The target is the tail terminator from Pseudomonas.

Target sequence: MPSIQERIVDRAKVLILGAGTLASDRVFRSRTEAITRDMSPAIVIRPNLETTERESQSVDRNQFELSVEILAREDTTTGDAWDQVADLVKVAVHAVLMEEDAFPEADRIQRFYIDWIEDDGDNTAGNCMVRYRFTYLCNTGDLLSGPTIY

Starting binder sequence: MSREFRMERLKELQIDQSASSLYRLLKKNPERVEGNPHLKRFLEDVKEYLEETGELEEVEEEMES

All structures and binding outcomes here are computed predictions, untested by experiment.

Problem. How does Gln14→Met/Tyr23→Leu, in the binder's first and second helices, compare with the starting design?

Solution. It ranks better and becomes the best design so far. Neither position touches the target steadily, before or after, so direct contacts do not explain the result. Elsewhere, binder Glu12 gains a hydrogen bond to the backbone of target Arg111 and binder Leu13 meets target Lys90, while binder Ser2 loses its bond to target Glu100.

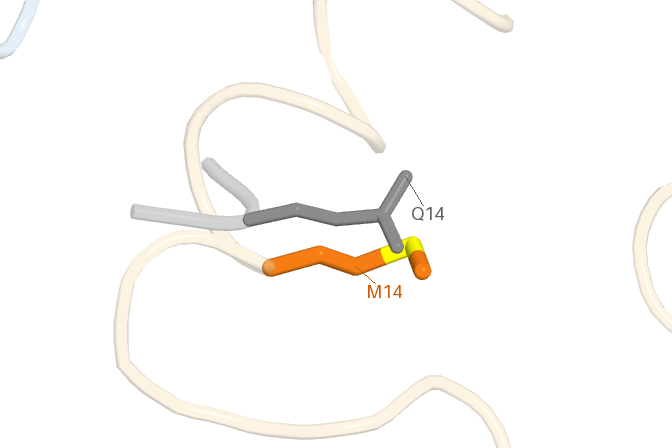
Gln14→Met is shown with the old side chain gray and the new one orange; target residues, blue in other close-ups, are too distant to appear. In every panel, a dashed line is a polar contact in that particular model; the text follows the consensus of the predictions, so the two can differ.

Problem. What does Arg32→Tyr do in the binder's third helix?

Solution. It is predicted to impair binding severely and is dropped. Arginine lies against target Leu22 and Leu88, whereas the variant cannot be placed reliably on the target, leaving the cause unclear.

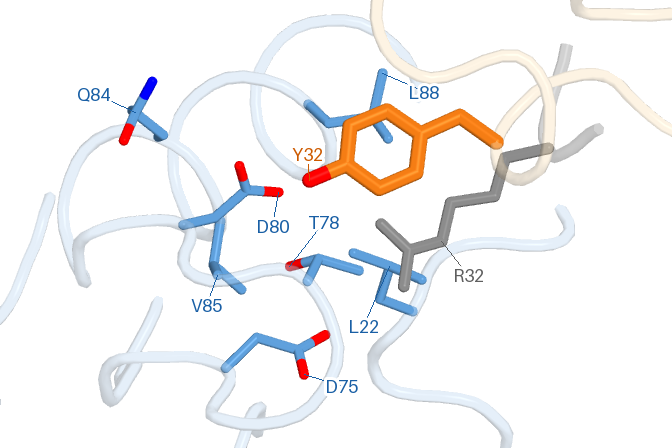
Arg32→Tyr is overlaid on the earlier pose, near target Leu22, Asp80, Gln84 and Leu88.

Problem. How does Phe5→Pro/Arg9→Thr fare in the binder's first helix?

Solution. The variant ranks far worse and is set aside. Phe5 rests against target Met98, Glu99 and Glu100, while Arg9 hydrogen-bonds with target His94 and Ala95 and pairs with Glu99. No dependable pose emerges after the change. Proline may disrupt the helix and threonine lacks arginine's reach, but their effects cannot be separated.

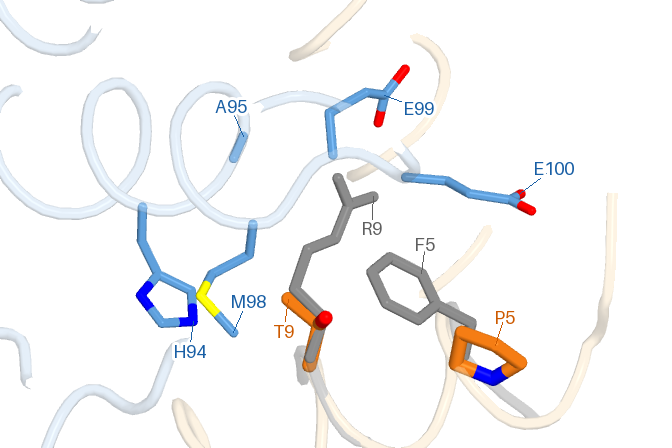
Phe5→Pro/Arg9→Thr appears with target His94, Ala95, Met98, Glu99 and Glu100.

Problem. What follows from Pro30→Lys in the binder's third helix?

Solution. This is a better predicted binder, and Lys30 is kept. Neither residue has a lasting contact with the target. Lysine may suit the helix or its exposed surface better, though the contacts offer no explanation.

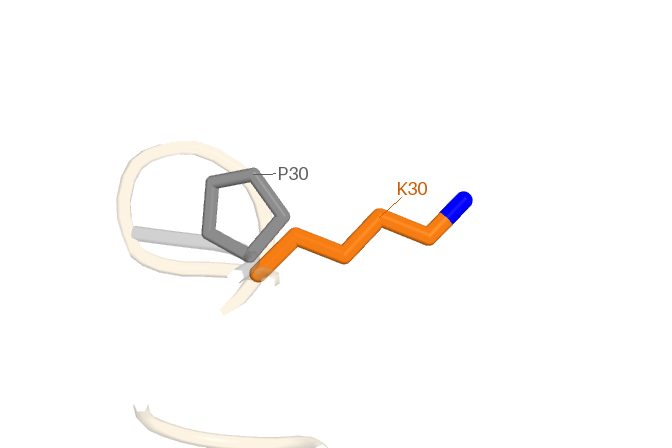
Pro30→Lys is shown with no target residue near enough to draw.

Problem. With Lys30 in the binder, how does Arg32→Tyr compare with the best design so far?

Solution. It is a large predicted loss, so arginine stays. Arg32 touches target Leu22, but the variant adopts a different pose, with tyrosine against target Arg11 and Leu15 and hydrogen-bonded to Arg11 and the Ala102 backbone. New contacts in another pose need not make a better interface.

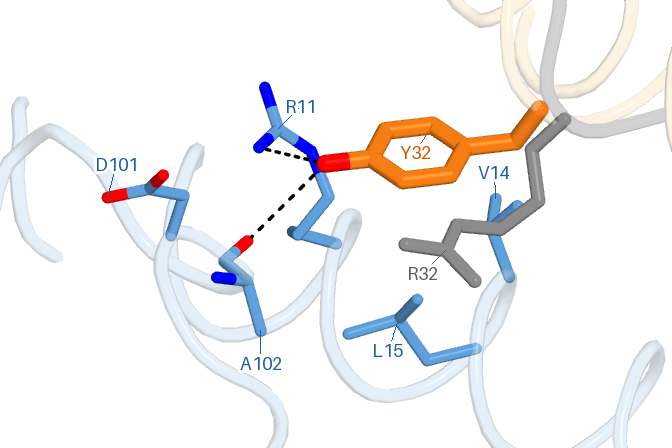
Arg32→Tyr is shown near target Arg11, Leu15 and Ala102, with the old binder overlaid on the new pose.

Problem. What is the effect of Asp16→Lys, in the loop after the binder's first helix?

Solution. Binding is predicted to weaken greatly, and the substitution is discarded. Aspartate forms salt bridges with target Lys90 and Arg111 and touches Ile114. The variant has no reliable pose, plausibly because lysine puts a positive charge beside two others.

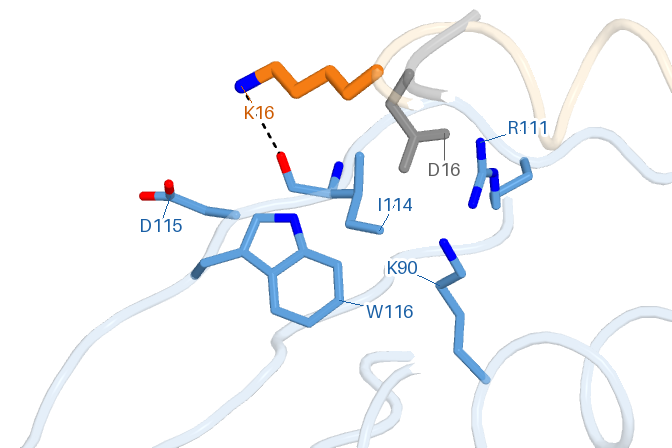
Asp16→Lys appears among target Lys90, Arg111, Ile114 and Trp116.

Problem. How does Gln17→Met fare in the same binder loop?

Solution. It is predicted to improve binding and is carried forward. Glutamine hydrogen-bonds to target Asp87 and Lys90; methionine instead lies against both, and binder Asp16 gains contact with target Trp116. Charged side chains have nonpolar stems, which may suit a flexible hydrophobic neighbor.

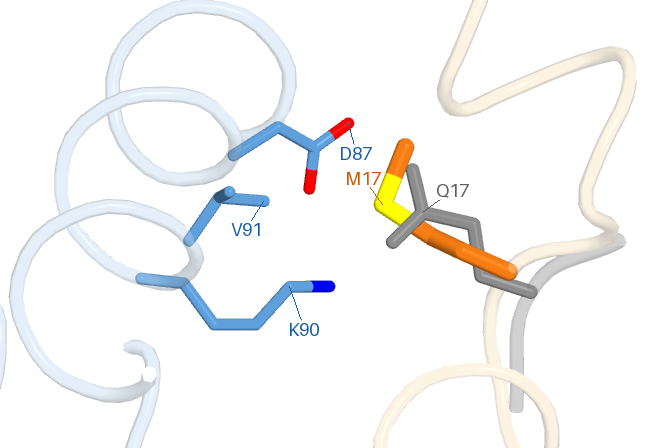
Gln17→Met is shown beside target Asp87, Lys90 and Val91.

Problem. What does Arg32→Tyr do now that the binder also carries Met17?

Solution. The variant ranks about the same and is not adopted. Tyrosine preserves arginine's contact with target Leu22, adds contacts with Gly20 and Leu88, and hydrogen-bonds to the Gly20 and Leu22 backbones. These additions bring no clear advantage, but the contrast with earlier attempts suggests that the surrounding sequence matters.

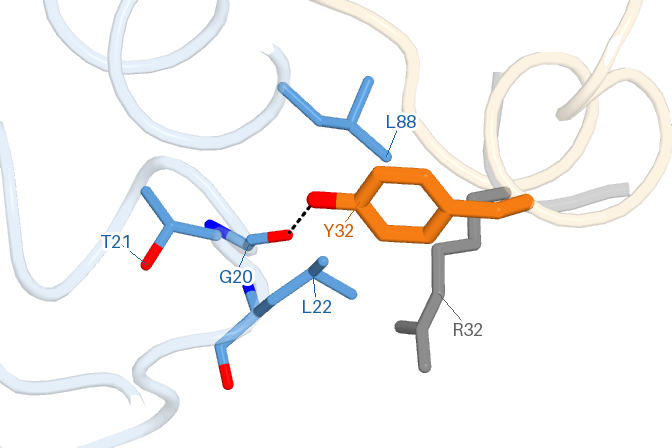
Arg32→Tyr appears with target Gly20, Thr21, Leu22 and Leu88.

Problem. What comes of Glu12→Ser/Leu13→Gly/Arg32→Tyr, spanning the binder's first and third helices?

Solution. The combination is predicted to strengthen binding, and all three substitutions are kept. Ser12 retains a backbone hydrogen bond to target Arg111 but gives up glutamate's side-chain bond and its contact with target Gln110. Gly13 trades leucine's packing against target Val91 and His94 for backbone bonds to His94 and Arg111. Tyr32 touches target Leu22 and Leu88 and bonds to the Gly20 backbone.

Binder Ile15 also reaches target Phe112, although binder Phe5 and Met17 lose some packing. The smaller residues may let the first helix approach more closely. Since Tyr32 alone makes little difference, they probably contribute, perhaps in concert with it.

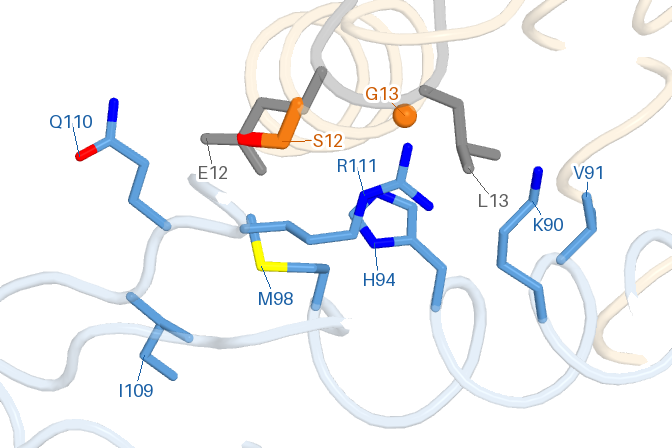
Glu12→Ser/Leu13→Gly is shown with target Val91, His94, Gln110 and Arg111.

Problem. How does Met1→Tyr/Phe42→Tyr, at the binder's N-terminus and in its fourth helix, compare?

Solution. It is a much poorer predicted binder, and neither substitution stays. Met1 lies against target Glu99 and Glu100, whereas Tyr1 only grazes Glu100, and binder Ser2 loses its bond there. Position 42 shifts from target Val91 and His94 to His94 and Ala95. A loosened terminus or a hydroxyl in a largely nonpolar patch could be responsible.

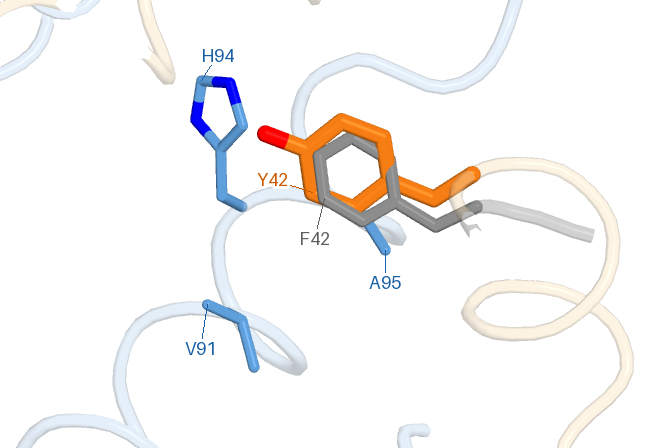
Phe42→Tyr appears beside target Val91, His94 and Ala95.

Problem. What happens with Glu8→Lys/Glu64→Ala in the binder's first and fifth helices?

Solution. The pair ranks worse and is dropped. Glu8 forms a salt bridge with target Arg108, while lysine finds no steady partner. Position 64 has no lasting target contact in either form. Charge reversal is therefore the likelier cause, though it is not tested alone, and the bridge from binder Lys28 to target Asp80 also disappears.

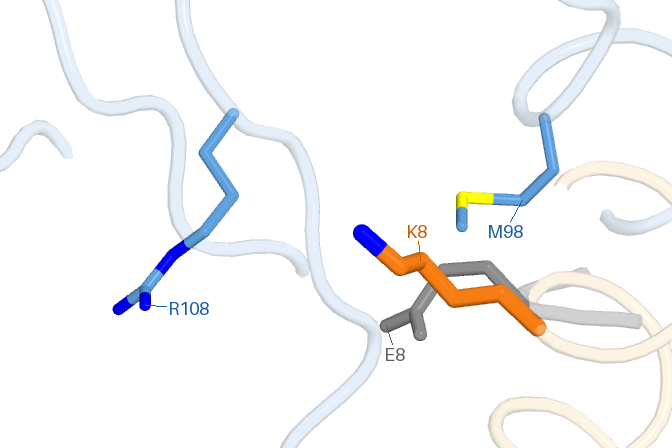
Glu8→Lys is shown with target Met98 and Arg108.

Problem. How does Ile15→Gly/Leu43→Tyr fare in the binder's first and fourth helices?

Solution. A large predicted loss leaves the best design so far unchanged. Ile15 sits against target Arg111 and Phe112, Leu43 has no steady target contact, and the variant lacks a trustworthy pose. Glycine removes a packing side chain, while tyrosine might disturb the binder's own fold; either could matter.

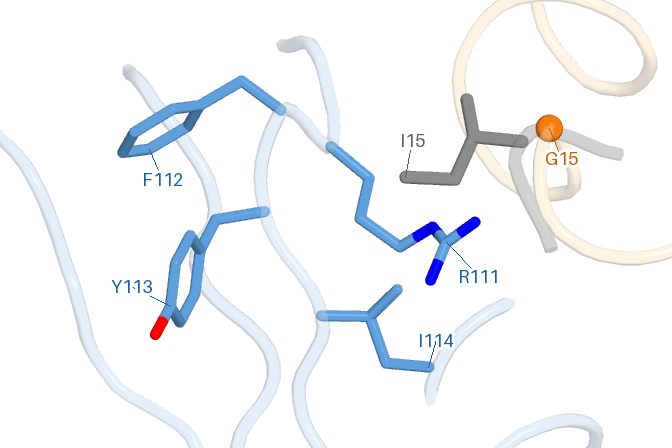
Ile15→Gly appears alongside target Arg111, Phe112, Tyr113 and Ile114.

Problem. What does Phe5→Glu do in the binder's first helix?

Solution. It is predicted to weaken binding sharply, so Phe5 remains. The ring rests on target Glu100, but glutamate holds no steady contact. Hydrogen bonds from binder Ser2 to target Glu100 and from binder Arg9 to target Ala95 also vanish. Repulsion by target Glu99 and Glu100 may compound the lost packing.

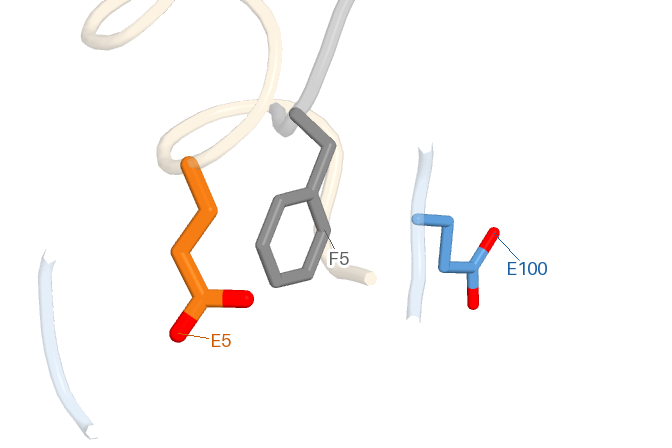
Phe5→Glu is shown next to target Glu100.

Problem. What is the effect of Arg41→Met in the binder's fourth helix?

Solution. The variant ranks far worse and is rejected. Arginine makes a salt bridge with target Glu99, and with methionine the binder's placement becomes uncertain. Methionine is long but neutral, which suggests that charge matters here.

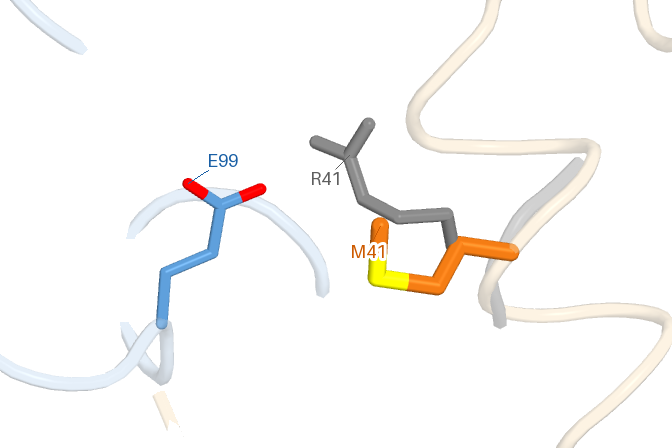
Arg41→Met is overlaid on the earlier pose beside target Glu99.

Problem. How does Leu39→Ala fare in that same binder helix?

Solution. Predicted binding is greatly impaired, and leucine is retained. Leu39 covers target Val91 and Ala92, whereas the variant yields no convincing pose. Alanine is probably too short to fill this hydrophobic contact.

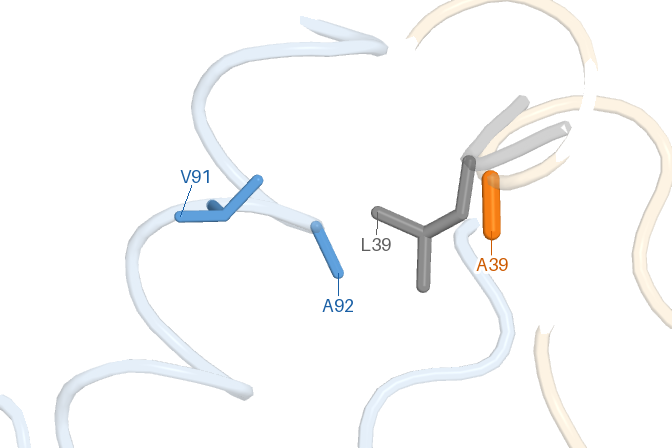
Leu39→Ala is superimposed on the earlier pose with target Val91 and Ala92.

Problem. What follows from Met1→Val/Gly13→Glu/Asp16→Glu, in and around the binder's first helix?

Solution. The result is a far poorer predicted binder and is not kept. Beforehand, Met1 touches target Glu99 and Glu100, Gly13 bonds to target His94 and Arg111, and Asp16 bridges target Lys90 and Arg111. Afterward, no pose is dependable. Glutamate might fit poorly at 13 or overreach at 16, but no single substitution can be blamed.

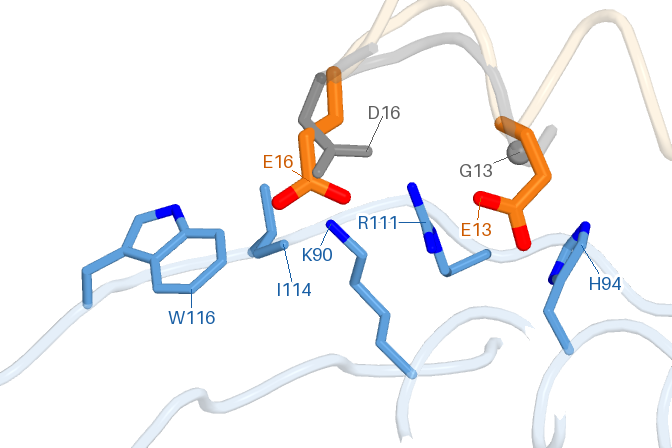
Gly13→Glu/Asp16→Glu is overlaid on the earlier pose near target Lys90, His94, Arg111 and Ile114.

Problem. How does Asp16→Phe/Asn36→Leu, in two binder loops, compare?

Solution. It ranks much worse and is discarded. Asp16 pairs with target Lys90 and Arg111, and Asn36 hydrogen-bonds to the backbones of target Ala19 and Gly20. Neither hydrophobic side chain can supply those interactions, which may explain why the variant cannot be placed reliably, though each one's share is unknown.

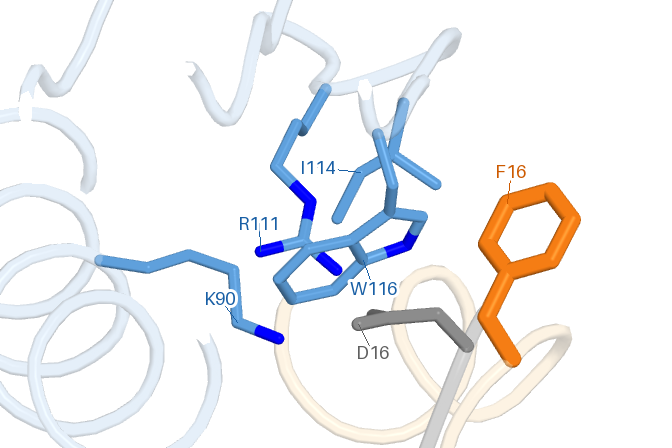
Asp16→Phe is superimposed on the earlier pose among target Lys90, Arg111, Ile114 and Trp116.

Problem. What comes of Gly13→Tyr/Leu23→Tyr in the binder's first and second helices?

Solution. It is a predicted loss, and neither substitution is kept. Tyr13 lies against target Lys90, Val91, His94 and Arg111, keeping glycine's backbone bond to Arg111 but losing the one to His94. Position 23 still has no steady target contact. Binder Lys28 and Tyr32 lose their links to target Asp80 and Gly20, respectively. Bulk at 13 may shift the binder, although restoring Tyr23 could also contribute.

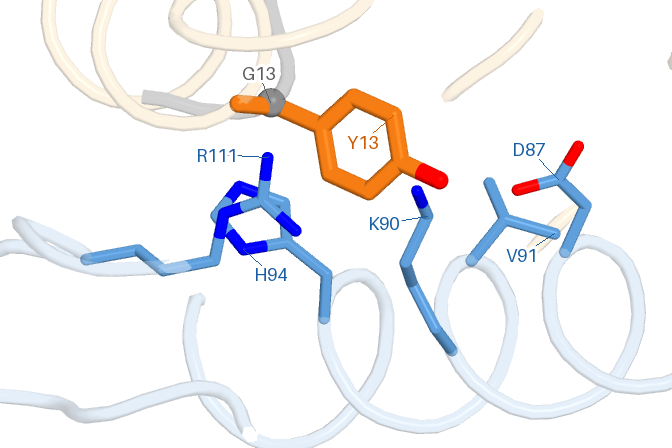
Gly13→Tyr appears with target Asp87, Lys90, Val91, His94 and Arg111.

The best design overall carries Glu12→Ser/Leu13→Gly/Gln14→Met/Gln17→Met/Tyr23→Leu/Pro30→Lys/Arg32→Tyr. It ranks far better than the start, and its interface is predicted with confidence.

Final binder sequence: MSREFRMERLKSGMIDMSASSLLRLLKKNKEYVEGNPHLKRFLEDVKEYLEETGELEEVEEEMES

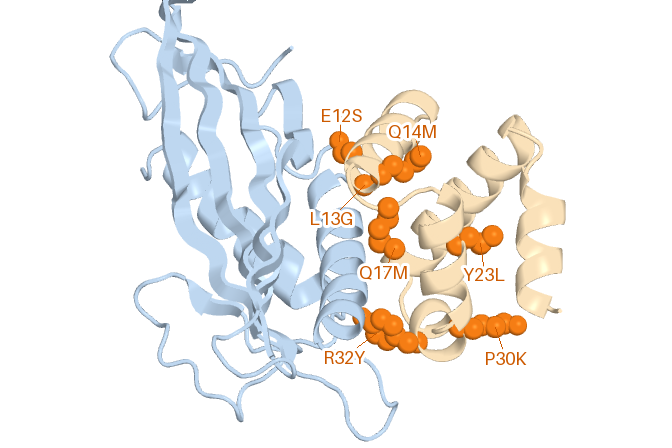
The final complex shows the target in pale blue and the binder in pale orange, with side chains that differ from the start as orange spheres.

Against this target, the predictions favor a hydrophobic center surrounded by matched charges. Binder Leu39 and Phe42 cover the target helix around Val91, with binder Leu25 on target Leu88, Ile15 on target Phe112 and Phe5 on target Glu100. The favored charges are aspartate at binder position 16 facing target Lys90 and Arg111, glutamate at 8 facing target Arg108, and arginine at 41 facing target Glu99. Single substitutions give the clearest support for binder Phe5, Asp16, Leu39 and Arg41, and for methionine at 17 and lysine at 30.

With less certainty, the predictions favor keeping the hydrogen bonds of binder Arg9 and Asn36, and combining small residues at 12 and 13 with tyrosine at 32, whose effect depends on the rest of the sequence. They disfavor reversing or removing paired charges, shrinking hydrophobic anchors, and placing an acid beside target Glu100.